A binder at this site on a bacterial Ohr subfamily peroxiredoxin had to accommodate mixed chemistry: strands and loops in which acidic and basic side chains lay among leucines, tyrosines and exposed backbone. The binder was a nanobody, numbered here sequentially along its chain. Every structure and binding outcome below was computed, and none was measured.

Target sequence: MMKIEKKLYTATVNVQGGRDGKAVSDDNNLNVDLRYPKELGGDGAGTNPEQLFAAGFAACFQGAMGTVLRKRNIKTDGINIASQVTLGKDANDGYVLAITMDITVKGVETSVAEEVVAEAHKVCPYAKATQGNIEVISKVVG

Starting nanobody: QVQLVESGGGLVQVGGSLRLSCVVSGSAFDPATMGWYRQAPGKRREMVADIYHNGRTKYAGSVKGRFTISRDNAKKTSYLQMNNVKPEDTGVYYCRLDILREYWGQGTQVTVSS

Co-folded model of the target and the binder:
Amino acid sequence: MMKIEKKLYTATVNVQGGRDGKAVSDDNNLNVDLRYPKELGGDGAGTNPEQLFAAGFAACFQGAMGTVLRKRNIKTDGINIASQVTLGKDANDGYVLAITMDITVKGVETSVAEEVVAEAHKVCPYAKATQGNIEVISKVVG
Amino acid sequence: QVQLVESGGGLVQVGGSLRLSCVVSGSAFDPATMGWYRQAPGKRREMVADIYHNGRTKYAGSVKGRFTISRDNAKKTSYLQMNNVKPEDTGVYYCRLDILREYWGQGTQVTVSS
């Protein structure tokens, strides 16, 4: 179990109503409606935990890639991540997540980008938090 | 909008059989847990049977061996086959869809007469 020795930053988000409510951070930078998606019987008029996880994971992972690129002194023309988070059922009727990230590293050969992605998996807090627990797939697509 | 429409209720003689149906619209069906619950006058709504996404089932002890829950994913329909019914099976039967959130039908009356 990993433990924090020195705190860097703490975000505080207040959530009311679950998937039929709101999520608001203390600084108001996150201020969103939470709704069930239409696929699960909701009106789809807000975001959901799956979208928030997809956004948080991808943003954090891109930051981890940046750290690896700087360490290796590699320049890029930009990075884009398209992330897909799936909510599903496991064999025991439990709810489980999976994530796929399609990653573009402009101006970098695919083999080099793949090495950067592999190393980013070792340093990204989201990747480390999920390691060995859910399916996480990263693909260099350009 | 999610809708659960029960049918097949009515009057049935002791020892007889009845088949309840529940058609679901407005939600994904295949990943859901479907259930049948019942409520007799003056009593709490109680679980009768559940069927999970993978076909596994669970039954209340009072109905094991007499009732069978099933599902047809292509028709978005859940069934409750009630065999060898007893007077204590009388009540309103509710279809339940559980997909992160519970949805309930309006109920269908089953009355077991001697």
């Amino acid at each position: 179990m990993m433990k924090i020795e020195k705190k860097l930053y703490t975000a505080t988000v207040n959530v009311q109503g679950g998937r039929d409510g709101k999520a608001v951070s203390d600084d108001n930078n996150l201020n969103v409606d939470l709704r069930y998606p239409k696929e699960l019987g909701g009106d789809g008029a807000g975001t959901n935990p799956e979208q928030l996880f997809a956004a948080g994971f991808a943003a954090c992972f891109q930051g981890a890639m940046g750290t690896v690129l700087r360490k290796r002194n590699i320049k890029t023309d930009g990075i884009n991540i398209a992330s897909q988070v799936t909510l599903g059922k496991d064999a025991n009727d439990g709810y489980v997540l999976a994530i796929t990230m399609d990653i573009t590293v402009k101006g970098v050969e695919t083999s080099v980008a793949e090495e950067v992605v592999a190393e980013a998996h070792k340093v990204c807090p989201y990747a480390k938090a999920t390691q060995g627990n859910i399916e996480v797939i990263s693909k260099v697509v350009g | 909008q999610v809708q659960l429409v029960e049918s097949g209720g009515g009057l049935v003689q002791v020892g007889g059989s009845l088949r309840l149906s529940c058609v679901v619209s407005g939600s994904a069906f295949d990943p859901a847990t479907m259930g049948w619950y019942r409520q007799a006058p003056g009593k709490r709504r109680e679980m009768v049977a559940d069927i999970y996404h993978n076909g596994r089932t669970k039954y209340a002890g009072s109905v094991k061996g007499r009732f069978t829950i099933s599902r047809d994913n292509a028709k978005k329909t859940s069934y409750l086959q009630m065999n060898n019914v007893k007077p204590e099976d009388t009540g309103v039967y509710y279809c339940r869809l559980d997909i992160l959130r519970e949805y309930w039908g309006q109920g269908t009356q089953v009355t077991v007469s001697s």

Each variant was built from the parent, the best design at that point, and displaced it only if predicted to bind better. Replacements came in pairs, so their individual roles could only be inferred.

The G26N/R101N variant showed poorer predicted binding. In CDR1, Asn26 only grazed target Lys38 and Gly41, as glycine had. In CDR3, Asn101 kept the arginine's contact with target Tyr36 but lost its salt bridge to Asp20, a plausible cost of a shorter, neutral side chain.

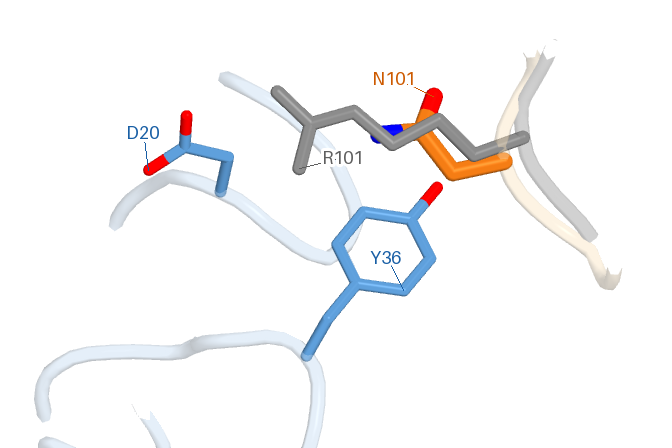
R101N beside target Asp20 and Tyr36, with the old side chain gray, the new one orange and target residues blue. Throughout, dashed lines are the polar contacts of just the one model drawn; a bond that most other predictions lack is treated as absent in the text.

For G26I/H53Y, the prediction in a word was "better". Ile26 rested against target Leu40 and Gly41, supplying nonpolar surface that glycine lacked. In CDR2, Tyr53 preserved the histidine's contacts with target Lys89 and Asp93 and its hydrogen bond to the Asp90 backbone, though not the bond to Asp93. Binder Ser27 gained contact with target Glu39 and Arg101 bonded to the Gly41 backbone, while Asn54, Ile99 and Tyr103 each lost an interaction. Added packing may have outweighed these losses. This variant became the parent.

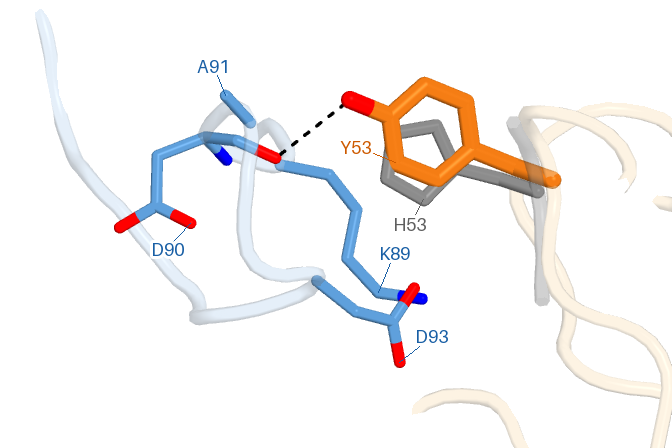
H53Y with target Lys89, Asp90, Ala91 and Asp93.

Predicted binding by S27K/Y53N trailed that of the parent. Lys27 touched target Glu39, as serine had, without forming a salt bridge. Asn53 hydrogen-bonded to target Asp93 but gave up the ring's packing and the Asp90 backbone bond, which suggested that one polar contact was a poor substitute for a ring.

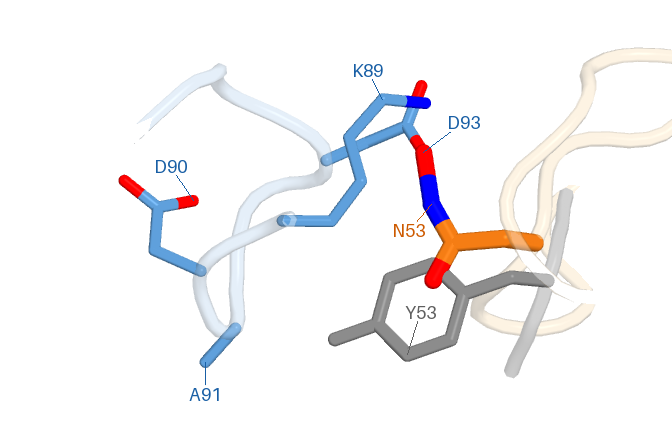
Y53N with target Lys89, Asp90, Ala91 and Asp93.

For I26N/P31Q, the predicted outcome was a loss of affinity. Gln31 retained proline's backbone hydrogen bond to target Lys89. Polar Asn26, however, no longer lay against target Leu40 and merely skimmed the loop, while binder Ser27 and Ala28 lost their interactions with Glu39. Isoleucine may have helped seat CDR1.

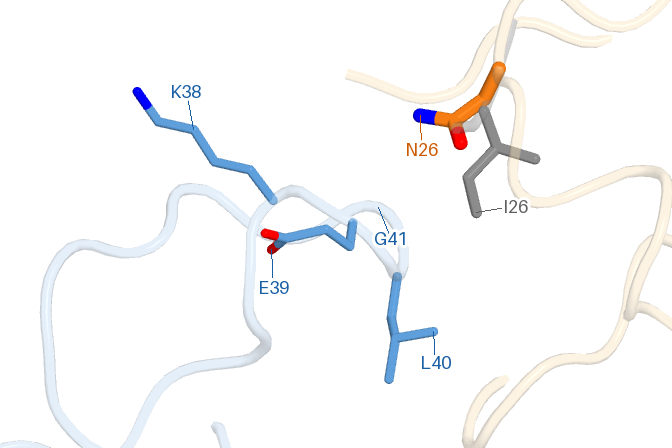
I26N beside target Lys38, Glu39, Leu40 and Gly41.

Built from the same parent, Y52L/L100T was modelled as the weaker binder. Leu52 in CDR2 still contacted target Asp93. In CDR3, Leu100 had nestled among target Arg19, Tyr36, Leu87 and Tyr95. Thr100 made backbone hydrogen bonds to both tyrosines but packed only against Tyr95, probably being too small and polar to fill the space.

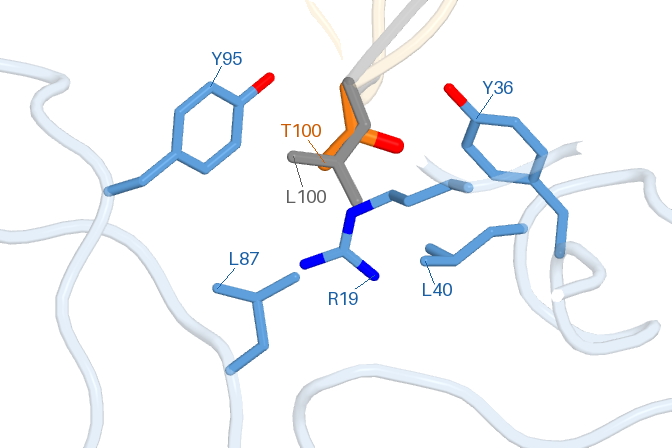
L100T among target Arg19, Tyr36, Leu40, Leu87 and Tyr95.

According to the prediction, L100W/Y103F bound worse than the parent. Trp100 reproduced leucine's contacts, so these revealed no penalty for its bulk. Phe103, lacking the tyrosine hydroxyl, lost both a hydrogen bond to the target Leu40 backbone and contact with Gly41, which may have contributed.

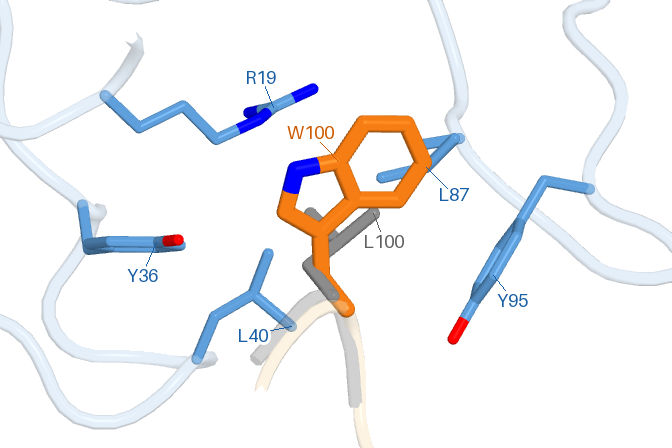
L100W among target Arg19, Tyr36, Leu40, Leu87 and Tyr95.

The R101Y/Y103G variant showed much poorer predicted binding. It could not be placed reliably on the target, leaving its contacts unknown. Both replaced residues had hydrogen-bonded to the target backbone, Arg101 at Gly41 and Tyr103 at Leu40, so CDR3 may have lost its hold on that loop.

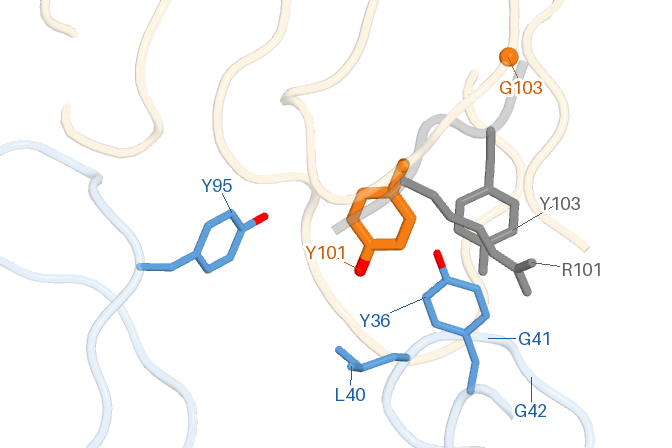
R101Y/Y103G with target Tyr36, Leu40, Gly41, Gly42 and Tyr95.

For I99R/L100N, the computed verdict was "far worse". No dependable binding arrangement emerged. Ile99 had only brushed target Leu40, Lys89 and Tyr95, whereas Leu100 had packed extensively. A charged and a polar side chain were probably ill suited to this largely nonpolar patch, which was also flanked by positive charge.

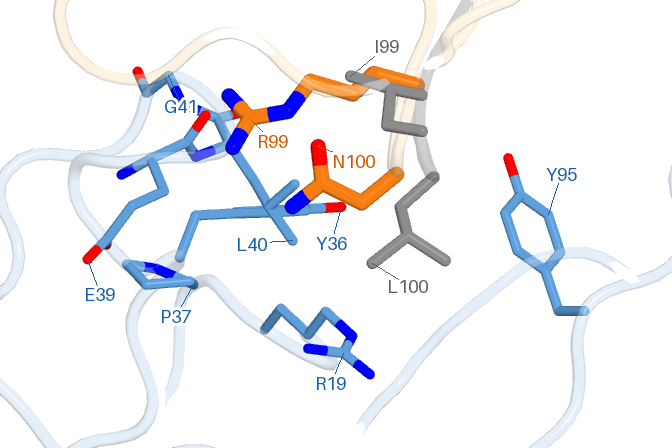
I99R/L100N laid onto the parent's pose, with target Arg19, Tyr36, Pro37, Glu39, Leu40, Gly41 and Tyr95.

Predicted binding by T33V/Y53I fell far behind that of the parent. Its position on the target was uncertain. In CDR1, valine lacked the hydroxyl with which Thr33 could hydrogen-bond to target Asp93, and isoleucine had no polar group to match the bond from Tyr53 to the Asp90 backbone. This acidic stretch presumably needed hydrogen-bond donors.

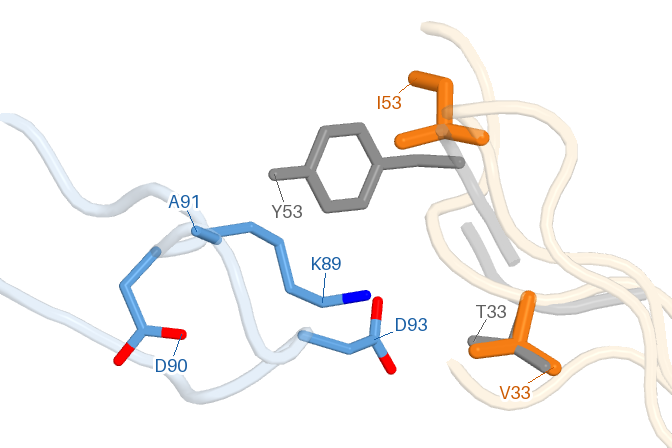
T33V/Y53I laid onto the parent's pose, with target Lys89, Asp90, Ala91 and Asp93.

For S27D/R101Y, the predicted outcome was a large loss of affinity. Asp27 still touched target Glu39, bringing like charges together. Tyr101 kept contact with target Tyr36 but lost the Gly41 backbone bond, and binder Leu100 slipped away from Tyr36. Either charge repulsion or a disturbed CDR3 could have been responsible.

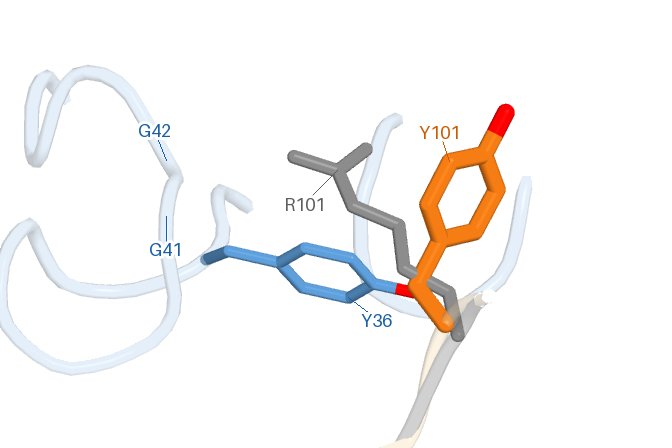
R101Y with target Tyr36, Gly41 and Gly42.

Derived from the same parent, I99F/Y103E was modelled as by far the weaker binder. Phe99 pressed against target Leu40, Lys89 and Tyr95, which isoleucine had scarcely reached. Glu103 made no lasting contact, however, and binder Val2 and Ile26 lost touch with target Gly41. The extra packing apparently did not offset a looser grip on that loop.

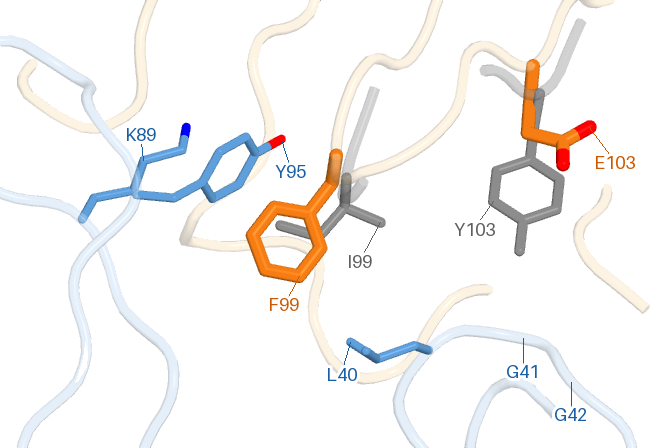
I99F/Y103E with target Leu40, Gly41, Gly42, Lys89 and Tyr95.

According to the prediction, D30S/G55D bound less well than the parent. Neither position, in CDR1 and CDR2 respectively, held a stable target contact before or after, so direct contacts offered no explanation. An indirect effect on loop shape was possible, since binder Leu100 lost target Tyr36 and Arg101 lost its Gly41 bond.

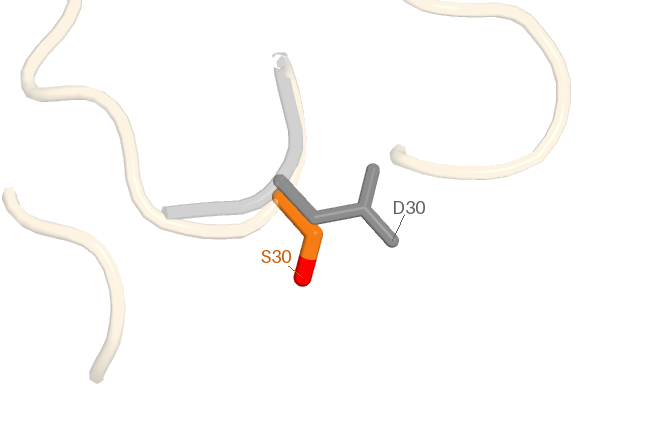
D30S, with no target residue near enough to be drawn.

The D98W/L100F variant showed much poorer predicted binding. Its placement was too uncertain for contacts to be assigned. Asp98 had lain only marginally against target Tyr95, and Leu100 had packed firmly against it. Two new aromatic rings may have reshaped CDR3, although size at position 100 alone was an unlikely cause, as tryptophan had fitted there.

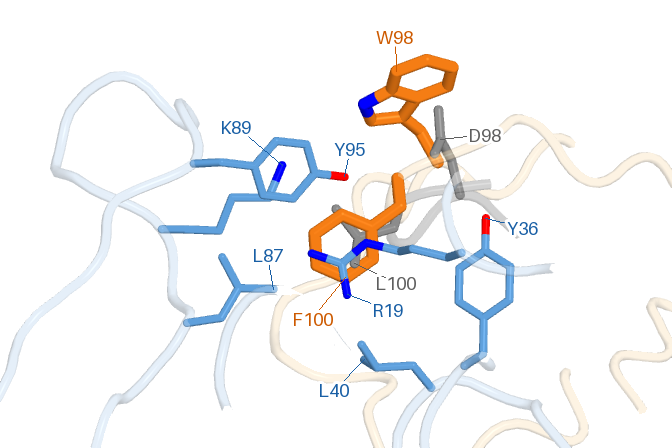
D98W/L100F with target Arg19, Tyr36, Leu40, Leu87, Lys89 and Tyr95.

For Y52F/L100W, the one-word prediction was "worse". Phe52 retained contact with target Asp93. Trp100 kept most of leucine's partners but this time missed target Leu87, while binder Ser27 and Ala28 lost Glu39 and Arg101 lost its Gly41 bond. The rigid indole may have fitted less readily than leucine.

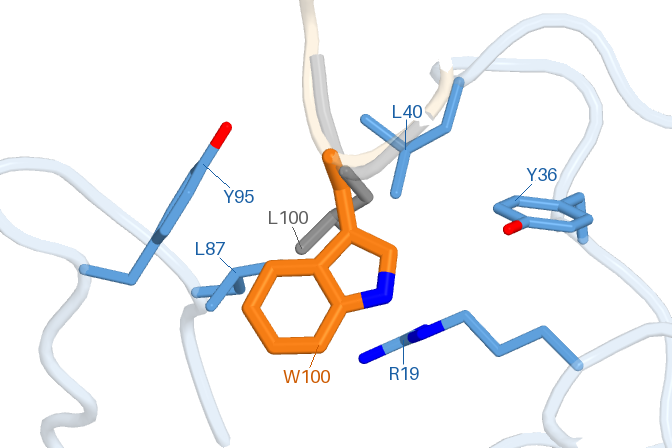
L100W with target Arg19, Tyr36, Leu40, Leu87 and Tyr95.

Predicted binding by T33R/Y52T surpassed that of the parent. Arg33 replaced threonine's hydrogen bond to target Asp93 with a salt bridge, and the smaller Thr52 still touched that aspartate, perhaps leaving room for the arginine. Binder Asn54 and Arg56 gained hydrogen bonds to the target Ala91 backbone, and Ser27 exchanged packing against Glu39 for a bond to its backbone. Both replacements were kept.

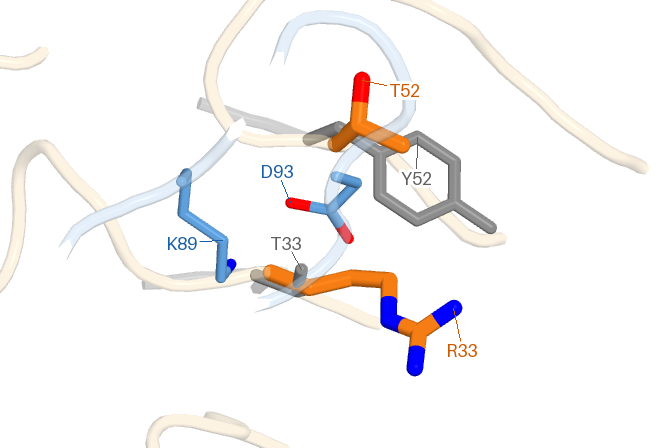
T33R/Y52T with target Lys89 and Asp93.

The best design overall thus carried G26I/T33R/Y52T/H53Y. It was predicted to bind far better than the starting nanobody, although confidence in its modelled interface was only moderate.

Final nanobody: QVQLVESGGGLVQVGGSLRLSCVVSISAFDPARMGWYRQAPGKRREMVADITYNGRTKYAGSVKGRFTISRDNAKKTSYLQMNNVKPEDTGVYYCRLDILREYWGQGTQVTVSS

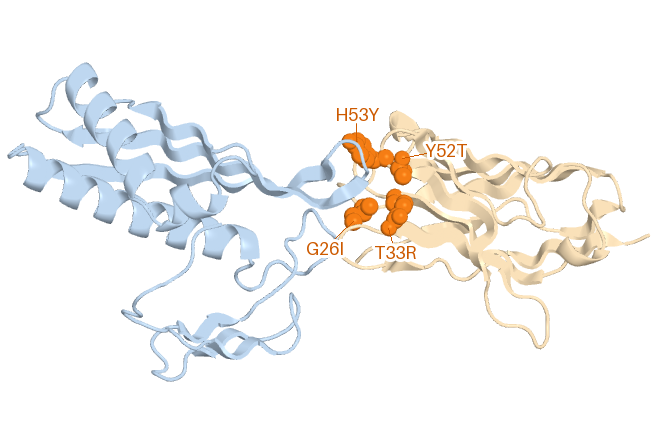
The final complex, with the target pale blue, the binder pale orange and side chains that differ from the start shown as orange spheres.

The predictions favored a binder that engaged three parts of this target. At the patch formed by target Arg19, Tyr36, Leu40, Leu87 and Tyr95, they favored a medium-sized aliphatic side chain, Leu100. Along the Glu39 to Gly41 loop, they favored nonpolar Ile26 together with hydrogen bonds to the target backbone from Ser27, Arg101 and Tyr103. From Lys89 to Asp93, they favored a cation facing the aspartate (Arg33), a small neighbor (Thr52) and a hydrogen-bonding ring (Tyr53), supported by Asn54 and Arg56.

With the caveat that no replacement was tested alone, the predictions argued against polar or aromatic substitutes for binder Leu100, asparagine at position 26, an acid beside target Glu39, purely nonpolar side chains at positions 33 and 53, and removal of Arg101 or Tyr103.